Biochemist: The target is the BRCT domain of DNA ligase from Clostridium botulinum: IDENPFMDKTIVVTGSLNNYSRGEIKDKLQSLGAKVSSSVSKNTDYVLVGEKPGSKYEKAIELGVKVINEEEFSNKIK

The starting antibody Fv, with heavy (HC) and light (LC) chains each numbered sequentially, is: VH: QVQLVQSGAEVKKPGASVKVSCKASGYTFTKYLIHWVRQAPGQGLEWMGYIDPSGNLTSYHQNFKDRVTMTRDTSISTAYMELSRLRSDDTAVYYCARNLTPDPSTTGMAIWGQGTTVTVSS VL: DIVMSQSPSSLSASVGDRVTITCKSSQSLFNEKSGKNMLAWYQQKPGKSPKLLIYWADNLESGVPDRFSGSGSGTDFTLTISSLQPEDFATYYCQQNKKLTTFGQGTKLEIK

Computed backbone of the complex, before any changes:
């Protein structure tokens, strides 16, 4: 099985994505074996950031949680 | 060579706005935060905010939140800082500075522009 | 804001002296996820842009002479110049990015 970077990872999504609705991105991440959470904590592995992400983006930076944008996400799942 | 080159000096009257540009070269513009930092004559450094150029994502210091707008144009690898409703105490050198690494939580601003002097006088 | 207080505000020293500059923060700068203290040190000479010396409290930036070192953790941090050189005349700033960013007020170092 090809590993992917999101298997067994906790992901928070914030902001609006170009290629996914809210439900679509949640389903996509779950199909990759990720846990989708609604809040950022120090146990969060990635914050996937779309447009106008608000306070979750700043919290990610404060806590040192890795932030990826939609292009980076797409590249990581190739 | 990695560098940030800023626009030239500006003289403004109180109440006006100023827009300073910061052109990046020698690296992938969208991967690193750009900070804006100013320094009034004889004073220390004052952080104004940053922009993440990958998505036009900004965070501003409370003191500037209602007067500053940070933007970018990825097609020409340029960041902008606009400060409105200028006052005489906005007279300063304004710097853009790039984060040390693509990880925005890394401490340090490794690459600095040459600075742009903005003078606000009647 | 996390307040950053530097001490002293200015000092005079001779070439060859060991110099220490301190920086205290109003809150811990330790980031539990990274295991790093979120503090940097800069040198600024008159008319010039700041230059990064130290990141993560004790990591020396590339190209910075090894007479510069950083130490400390939590709320108390020190920049040390082990043997002062003529080119070290400058103002030194600490900076935190644990929560947004703030700079210390600066320490002006003059040679006697």
């Amino acid at each position: 099985i090809d590993e992917n970077p999101f298997m067994d990872k906790t992901i928070v999504v914030t902001g609006s994505l170009n290629n996914y609705s809210r439900g679509e991105i949640k389903d996509k991440l779950q199909s990759l074996g990720a846990k989708v959470s609604s809040s950022v904590s120090k146990n969060t592995d990635y914050v996937l950031v779309g447009e106008k992400p608000g306070s979750k983006y700043e919290k990610a930076i404060e806590l040192g949680v890795k932030v990826i944008n939609e292009e980076e996400f797409s590249n990581k799942i190739k | 060579q990695v560098q940030l080159v800023q626009s030239g000096a500006e003289v403004k009257k109180p109440g006006a706005s100023v827009k300073v540009s910061c052109k990046a070269s020698g690296y992938t513009f969208t991967k690193y935060l750009i900070h804006w930092v100013r320094q009034a004559p004889g004073q220390g450094l004052e952080w104004m905010g940053y922009i993440d150029p990958s998505g036009n994502l900004t965070s501003y210091h409370q003191n500037f939140k209602d007067r500053v707008t940070m933007t970018r144009d990825t097609s020409i690898s340029t960041a902008y800082m606009e400060l409105s409703r200028l006052r005489s105490d906005d007279t300063a050198v304004y710097y853009c500075a790039r984060n040390l690494t693509p990880d925005p939580s890394t401490t340090g601003m490794a690459i600095w522009g040459q600075g742009t002097t903005v003078t606000v006088s009647s | 804001d996390i307040v950053m207080s530097q001490s002293p505000s200015s000092l005079s020293a001779s070439v060859g002296d060991r110099v220490t500059i301190t920086c205290k923060s109003s809150q811990s700068l330790f980031n539990e996820k990274s295991g790093k203290n979120m503090l940097a040190w800069y040198q600024q000479k008159p008319g010039k842009s700041p230059k990064l010396l130290i990141y993560w409290a004790d990591n020396l930036e590339s190209g910075v002479p090894d007479r510069f070192s950083g130490s400390g953790s939590g709320t108390d941090f020190t920049l040390t110049i082990s043997s002062l050189q003529p080119e070290d005349f400058a103002t030194y700033y600490c900076q935190q990015n644990k929560k947004l960013t703030t700079f210390g007020q600066g320490t002006k170092l003059e040679i006697k």

All structures and binding effects here are model predictions, not experimental findings.

Is HC Y50L expected to be affinity-enhancing or affinity-reducing?

Structural biologist: Expected to be reducing. In CDR-H2, HC Y50 rests against target Y57 and I61, and with leucine there is no reliable bound arrangement. In this parent, the smaller side chain may leave that packing unreplaced. The starting design remains the parent, the best design so far and the basis for each comparison.

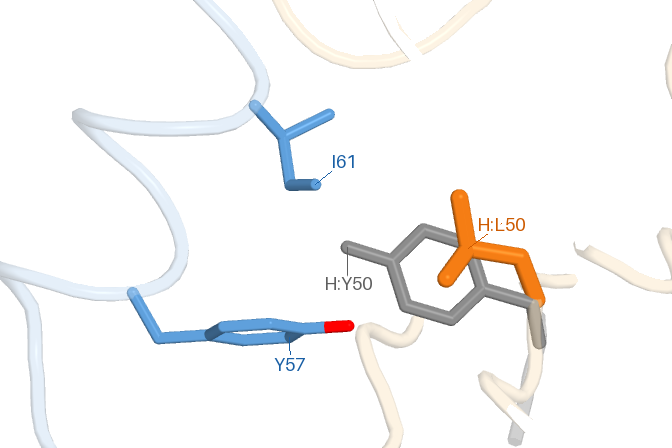
HC Y50L beside target Y57 and I61, with the old side chain gray, the new one orange and target residues blue. Dashes in these pictures mark polar contacts in a single prediction; only those that persist from model to model count as bonds in the text.

Biochemist: Would LC K99F be considered an affinity-maturing change?

Structural biologist: No, it is predicted to erode affinity, so lysine stays. LC K99, in CDR-L3, only grazes target E62, and the variant cannot be placed with confidence. Losing a positive charge near a glutamate might matter, but so faint a contact explains little.

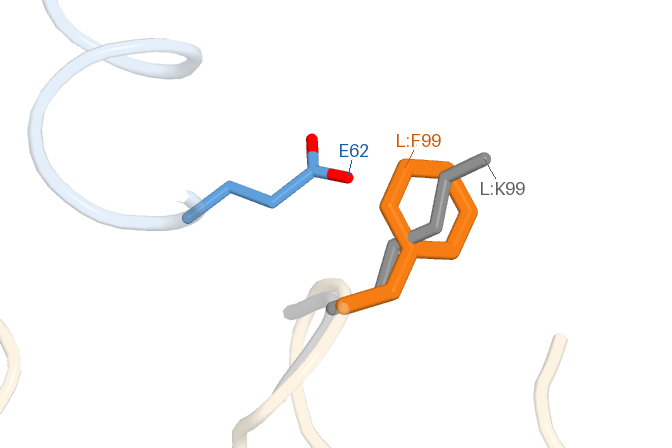
LC K99F near target E62, with the variant laid onto the parent's pose.

Biochemist: Is the HC L57R + LC K98S variant a weaker or stronger partner for the target?

Structural biologist: Weaker, the prediction suggests, and neither replacement is kept. HC L57 in CDR-H2 lies against target V49, P53 and Y57, while LC K98 in CDR-L3 just brushes target E62. The variant's pose is uncertain. Arginine may suit that nonpolar patch poorly, but the two effects cannot be separated.

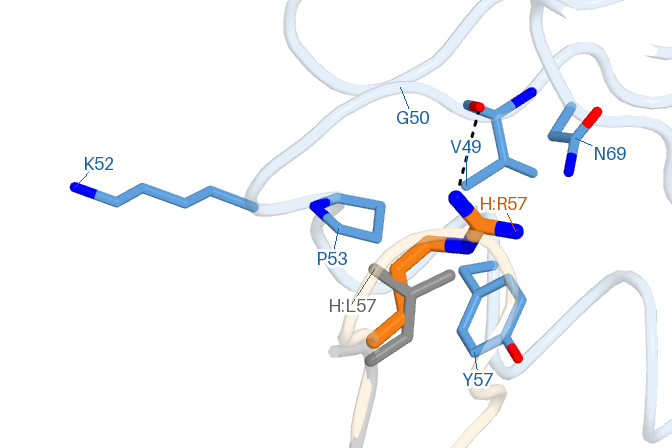
HC L57R among target V49, P53, Y57 and their neighbors.

Biochemist: Should we expect HC L33W to enhance or reduce affinity?

Structural biologist: We should expect a reduction, so the parent stands. HC L33, in CDR-H1, hardly reaches target Y57. Tryptophan offers more surface, yet no convincing complex emerges. The indole may be too bulky here, though the contacts do not establish that.

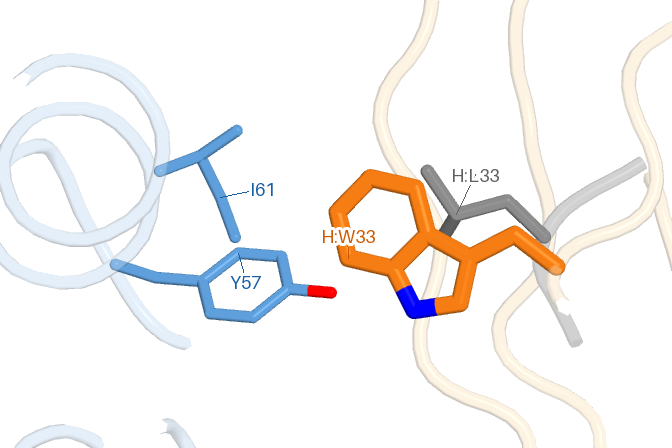
HC L33W beside target Y57 and I61.

Biochemist: Would LC N31E count as affinity maturation?

Structural biologist: No, modelled affinity falls, and asparagine stays. LC N31 in CDR-L1 hydrogen-bonds to the backbone of target E62, whereas the variant has no dependable pose. Asparagine can donate a hydrogen bond to a backbone carbonyl. Glutamate cannot, and it would also bring negative charge near an acidic residue, so either could explain the loss.

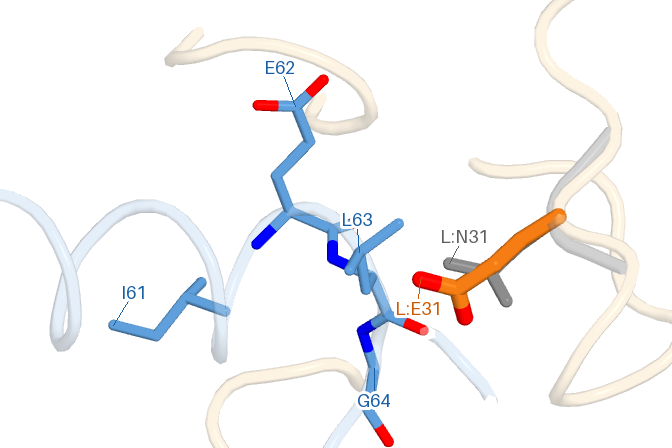
LC N31E overlaid on the parent's pose, near target I61, E62, L63 and G64.

Biochemist: Does LC K33N make a weaker or stronger partner?

Structural biologist: Weaker, by prediction, so it is set aside. LC K33 in CDR-L1 hydrogen-bonds to the backbone of target K42 and T44 and lies along target G64 and V65. With asparagine, the binding geometry is unresolved. A short polar side chain probably supplies neither lysine's reach nor its hydrocarbon surface.

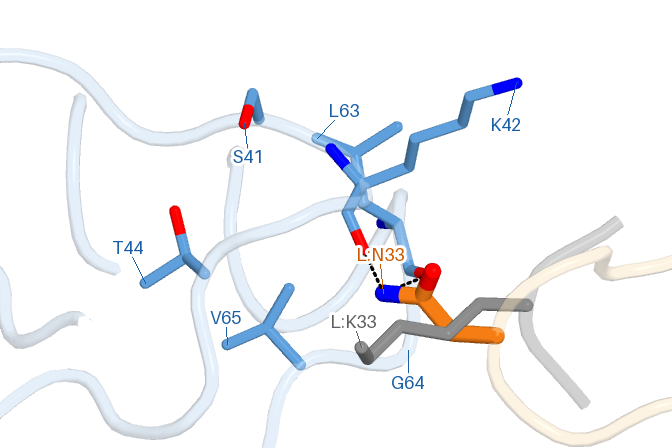
LC K33N with target K42, T44, G64 and V65.

Biochemist: Is HC L57D expected to raise or lower affinity?

Structural biologist: Expected to lower it, leaving the parent unchanged. Leucine covers target V49, P53 and Y57, and the aspartate variant finds no well-defined fit. Burying a carboxylate against these largely nonpolar residues would strip away its water with little in return, which is a plausible cause.

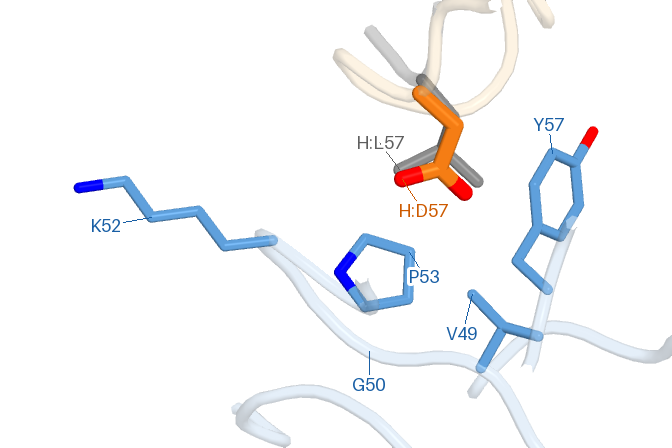
HC L57D superimposed on the parent's pose, facing target V49, P53 and Y57.

Biochemist: Would LC M38R be an affinity-maturing replacement?

Structural biologist: Yes, it is predicted to mature affinity by a large margin. Methionine at this CDR-L1 position makes no lasting target contact, while arginine hydrogen-bonds to the backbone of target I61 and E62. LC N31 also gains a bond to the backbone of target L63, although LC K33 loses its packing against target G64. Carbonyls exposed at the end of a helix are good partners for a positive guanidinium group, which likely anchors the loop. This variant becomes the parent.

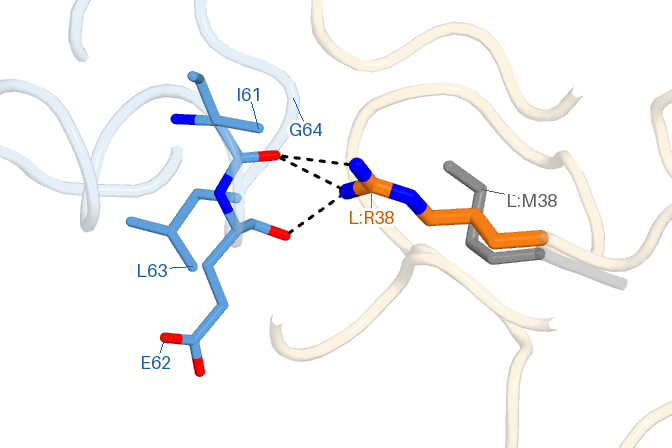
LC M38R beside target I61, E62, L63 and G64.

Biochemist: Is the LC K33W variant a weaker or stronger partner?

Structural biologist: Far weaker, it appears from the model, so lysine is retained. In the parent it bonds to the backbone of target K42 and T44 and touches target V65. The variant has no trustworthy pose. A broad, rigid indole may not fit where a slender chain does.

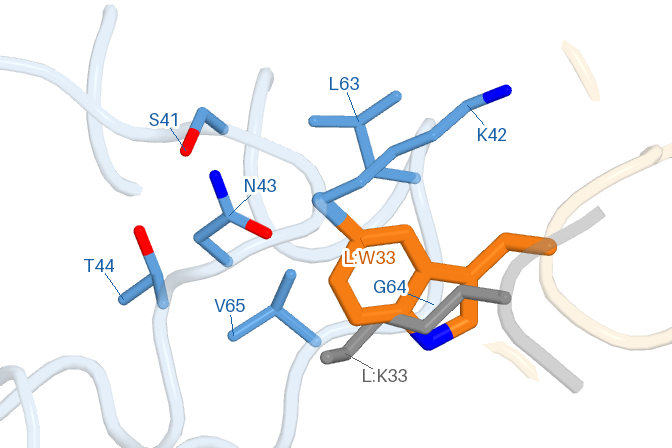
LC K33W among target K42, T44, L63 and V65.

Biochemist: Is HC P104F expected to be enhancing or reducing?

Structural biologist: Expected to be strongly reducing, and it is dropped. HC P104 in CDR-H3 sits against target I61, and with phenylalanine the complex is poorly defined. Both residues are nonpolar, so what matters may be proline's compactness or its restraint on the loop backbone.

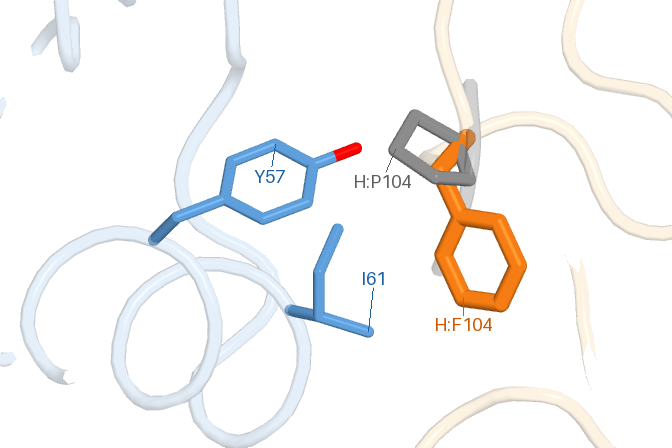
HC P104F next to target Y57 and I61.

Biochemist: Would HC S59R mature affinity?

Structural biologist: No, computed affinity declines, so serine stays. HC S59 in CDR-H2 touches target E58 and hydrogen-bonds to it. Arginine keeps the packing and forms a salt bridge there, and HC P104 gains contact with target V67. However, HC D52 loses its hydrogen bond to target Y57. The new charge pair may be worth less than the bond it disturbs.

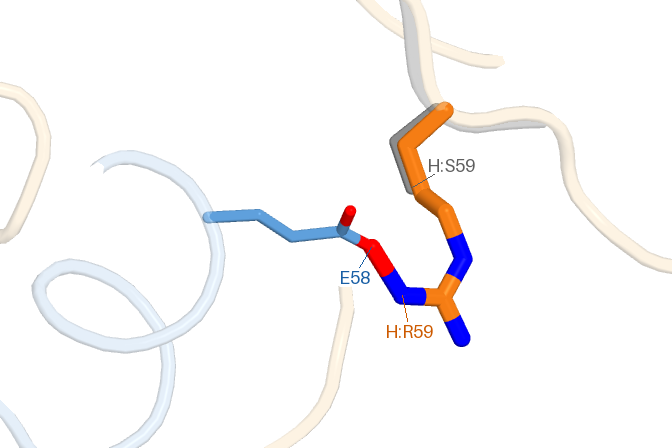
HC S59R and target E58, with the parent laid onto the variant's pose.

Biochemist: Does HC Y50T + HC L57Y give a weaker or stronger partner?

Structural biologist: Stronger, according to the prediction, and this is the new parent. HC T50 gives up the old tyrosine's packing against target Y57 and I61 and has no steady contact. The new HC Y57 lies against target P53 and Y57, without leucine's contact to target V49. Elsewhere, HC P104 reaches target V67, and HC S59 loses its hydrogen bond to target E58. Relocating an aromatic ring within CDR-H2 may seat the binder better, but neither replacement can be credited alone.

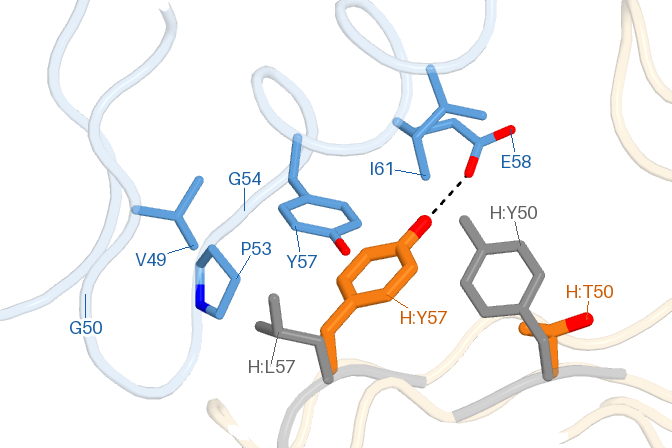
HC Y50T + HC L57Y with target V49, P53, Y57, E58 and I61.

Biochemist: Is HC G55V expected to enhance affinity or reduce it?

Structural biologist: Expected to enhance it greatly. HC G55 in CDR-H2 makes a backbone-to-backbone hydrogen bond with target K52. Valine preserves that bond and adds packing against target V49, G50 and P53. It probably fills a nonpolar space that glycine, with no side chain, leaves empty. The parent now carries this valine.

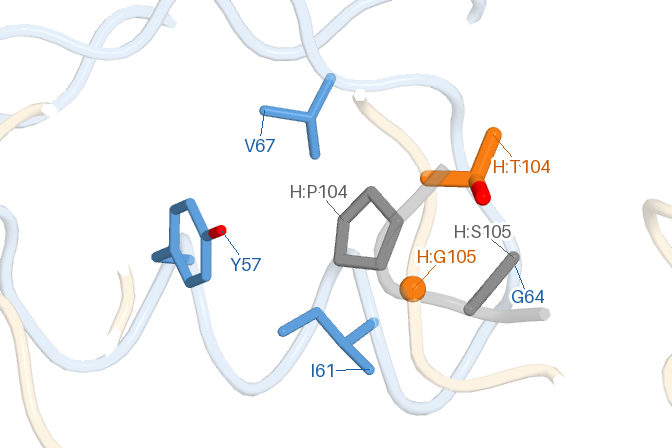
HC P104T + HC S105G overlaid on the parent's pose, near target Y57, I61, G64 and V67.

Biochemist: And how does HC P104T + HC S105G fare, made in the preceding parent that still has HC G55?

Structural biologist: It is predicted to erode affinity severely, and neither replacement is carried forward. In CDR-H3, HC P104 contacts target I61 and V67, while HC S105 only skims target I61 and G64. No reliable pose remains. Removing proline and adding glycine could both loosen the loop, though their shares are unknown.

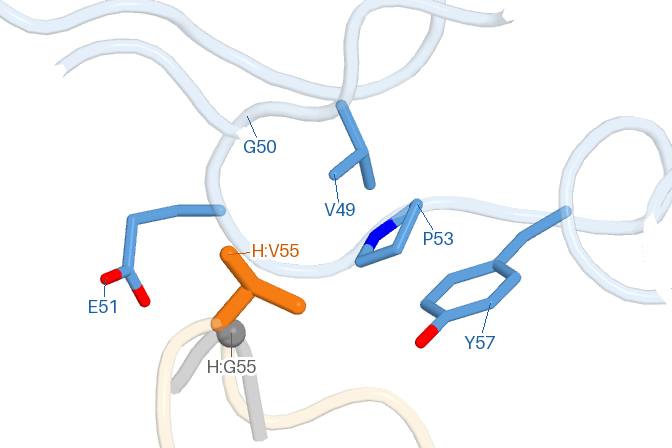
HC G55V beside target V49, G50 and P53.

Biochemist: With HC V55 in the parent, is the HC D52W variant a weaker or stronger partner?

Structural biologist: Much weaker in the model, so aspartate stays. HC D52 in CDR-H2 touches target Y57 and hydrogen-bonds to it. Tryptophan spreads over target V49, Y57, V67 and N69 but loses that bond. Across the interface, LC R38 loses its bond to the backbone of target E62, LC L100 leaves target E58, and LC N31 switches from the backbone of target L63 to that of E62. The large ring seems to buy local contact by shifting the binder.

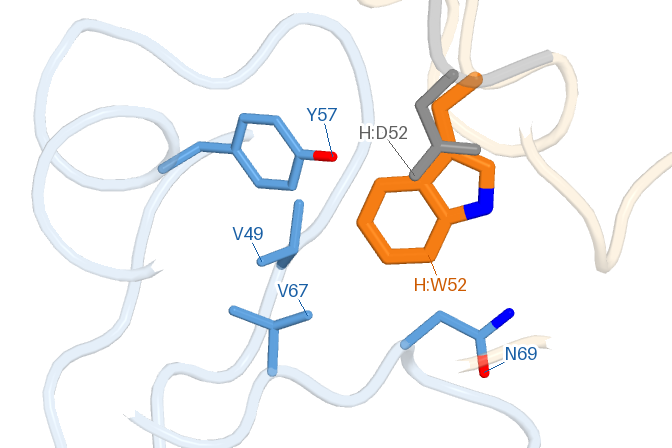
HC D52W among target V49, Y57, V67 and N69.

Biochemist: Is LC K33L expected to be affinity-enhancing or affinity-reducing?

Structural biologist: Expected to be neither, and the parent keeps lysine. Leucine forfeits the hydrogen bonds to the backbone of target K42 and T44, but nestles against target K42, L63 and V65. Added packing may offset the lost bonds. Alongside the asparagine and tryptophan results, this suggests the site suits an aliphatic chain of moderate bulk.

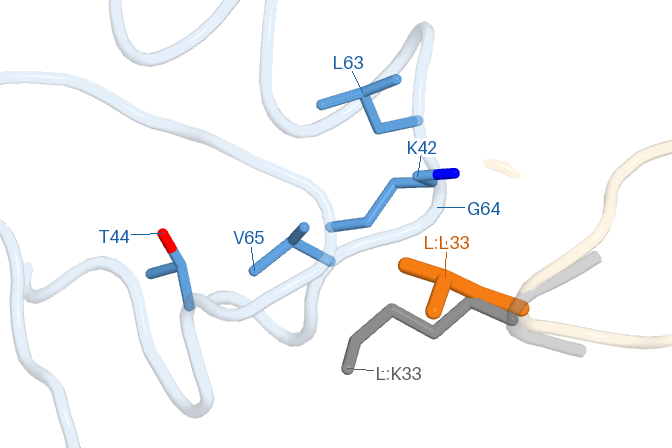
LC K33L with target K42, T44, L63 and V65.

Biochemist: Would HC V55I be considered affinity-maturing?

Structural biologist: No, predicted affinity drops, so valine stays. Isoleucine keeps the backbone bond with target K52 and the packing against target V49, G50 and P53, and also reaches target Y57. Yet LC L100 loses contact with target E58. The extra carbon may overfill the space and tilt the binder.

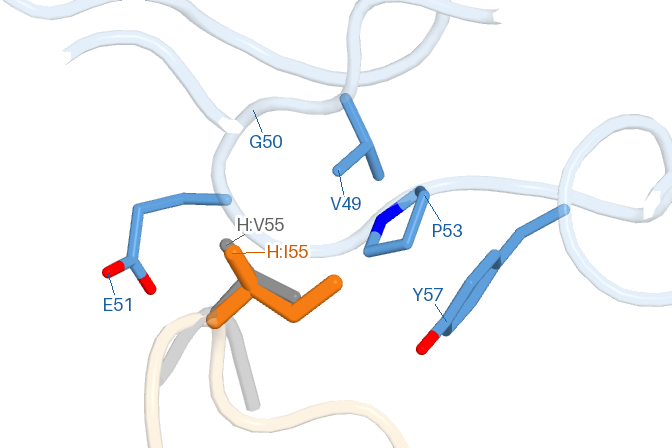
HC V55I beside target V49, G50, P53 and Y57.

Biochemist: Is HC V55I + LC S34N a weaker or stronger partner?

Structural biologist: Weaker, as modelled, and it is not adopted. Isoleucine again adds target Y57 to valine's contacts, and neither residue at LC position 34, in CDR-L1, engages the target steadily. HC P104 loses target Y57, LC L100 loses target E58, and LC N31 loses its bond to the backbone of target L63. Isoleucine alone is already unfavorable, so the role of LC S34N is unclear.

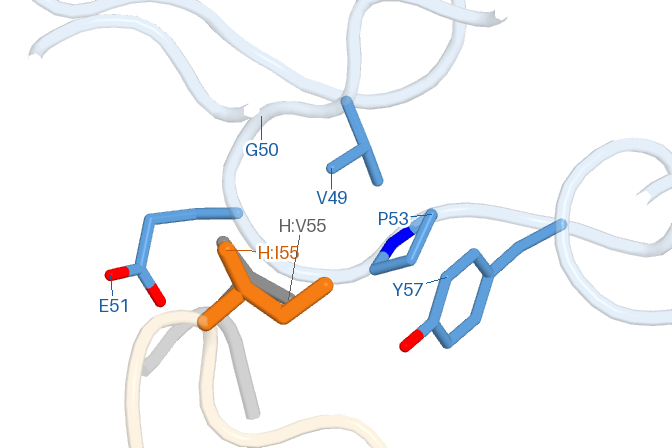
HC V55I in the paired variant, near target V49, G50, P53 and Y57.

Biochemist: Which design ranks highest overall?

Structural biologist: The one carrying HC Y50T + HC G55V + HC L57Y + LC M38R. It is predicted to bind far better than the starting design, with a confidently modelled interface. Its sequence is: VH: QVQLVQSGAEVKKPGASVKVSCKASGYTFTKYLIHWVRQAPGQGLEWMGTIDPSVNYTSYHQNFKDRVTMTRDTSISTAYMELSRLRSDDTAVYYCARNLTPDPSTTGMAIWGQGTTVTVSS VL: DIVMSQSPSSLSASVGDRVTITCKSSQSLFNEKSGKNRLAWYQQKPGKSPKLLIYWADNLESGVPDRFSGSGSGTDFTLTISSLQPEDFATYYCQQNKKLTTFGQGTKLEIK

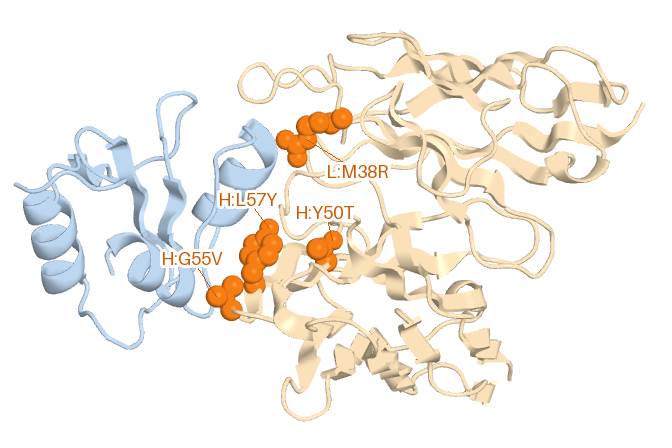
The whole final complex, with the target pale blue, the binder pale orange and side chains that differ from the start as orange spheres.

Biochemist: What does this target want from a binder?

Structural biologist: The predictions favor closely fitted packing from the heavy chain. Valine at HC 55 covers target V49, G50 and P53 while its backbone bonds to target K52. Tyrosine at HC 57, favored together with threonine at HC 50, meets target P53, Y57 and E58. HC D52 supplies a small hydrogen-bonding partner for target Y57, and the compact HC P104 rests against target Y57, I61 and V67.

From the light chain, they favor hydrogen-bond donors facing the target's backbone: LC R38 for target I61 and E62, LC N31 for target L63, and LC K33 for target K42 and T44, although leucine does about as well there. LC E32 adds a salt bridge to target K42, and LC L100 leans on target E58.

They argue against negative charge at HC 57 or LC 31, large aromatics at HC 33, HC 52, HC 104, LC 33 or LC 99, and replacements likely to loosen CDR-H3. Even isoleucine at HC 55 or a salt-bridging arginine at HC 59 is disfavored, so an added contact should be weighed against what it displaces elsewhere.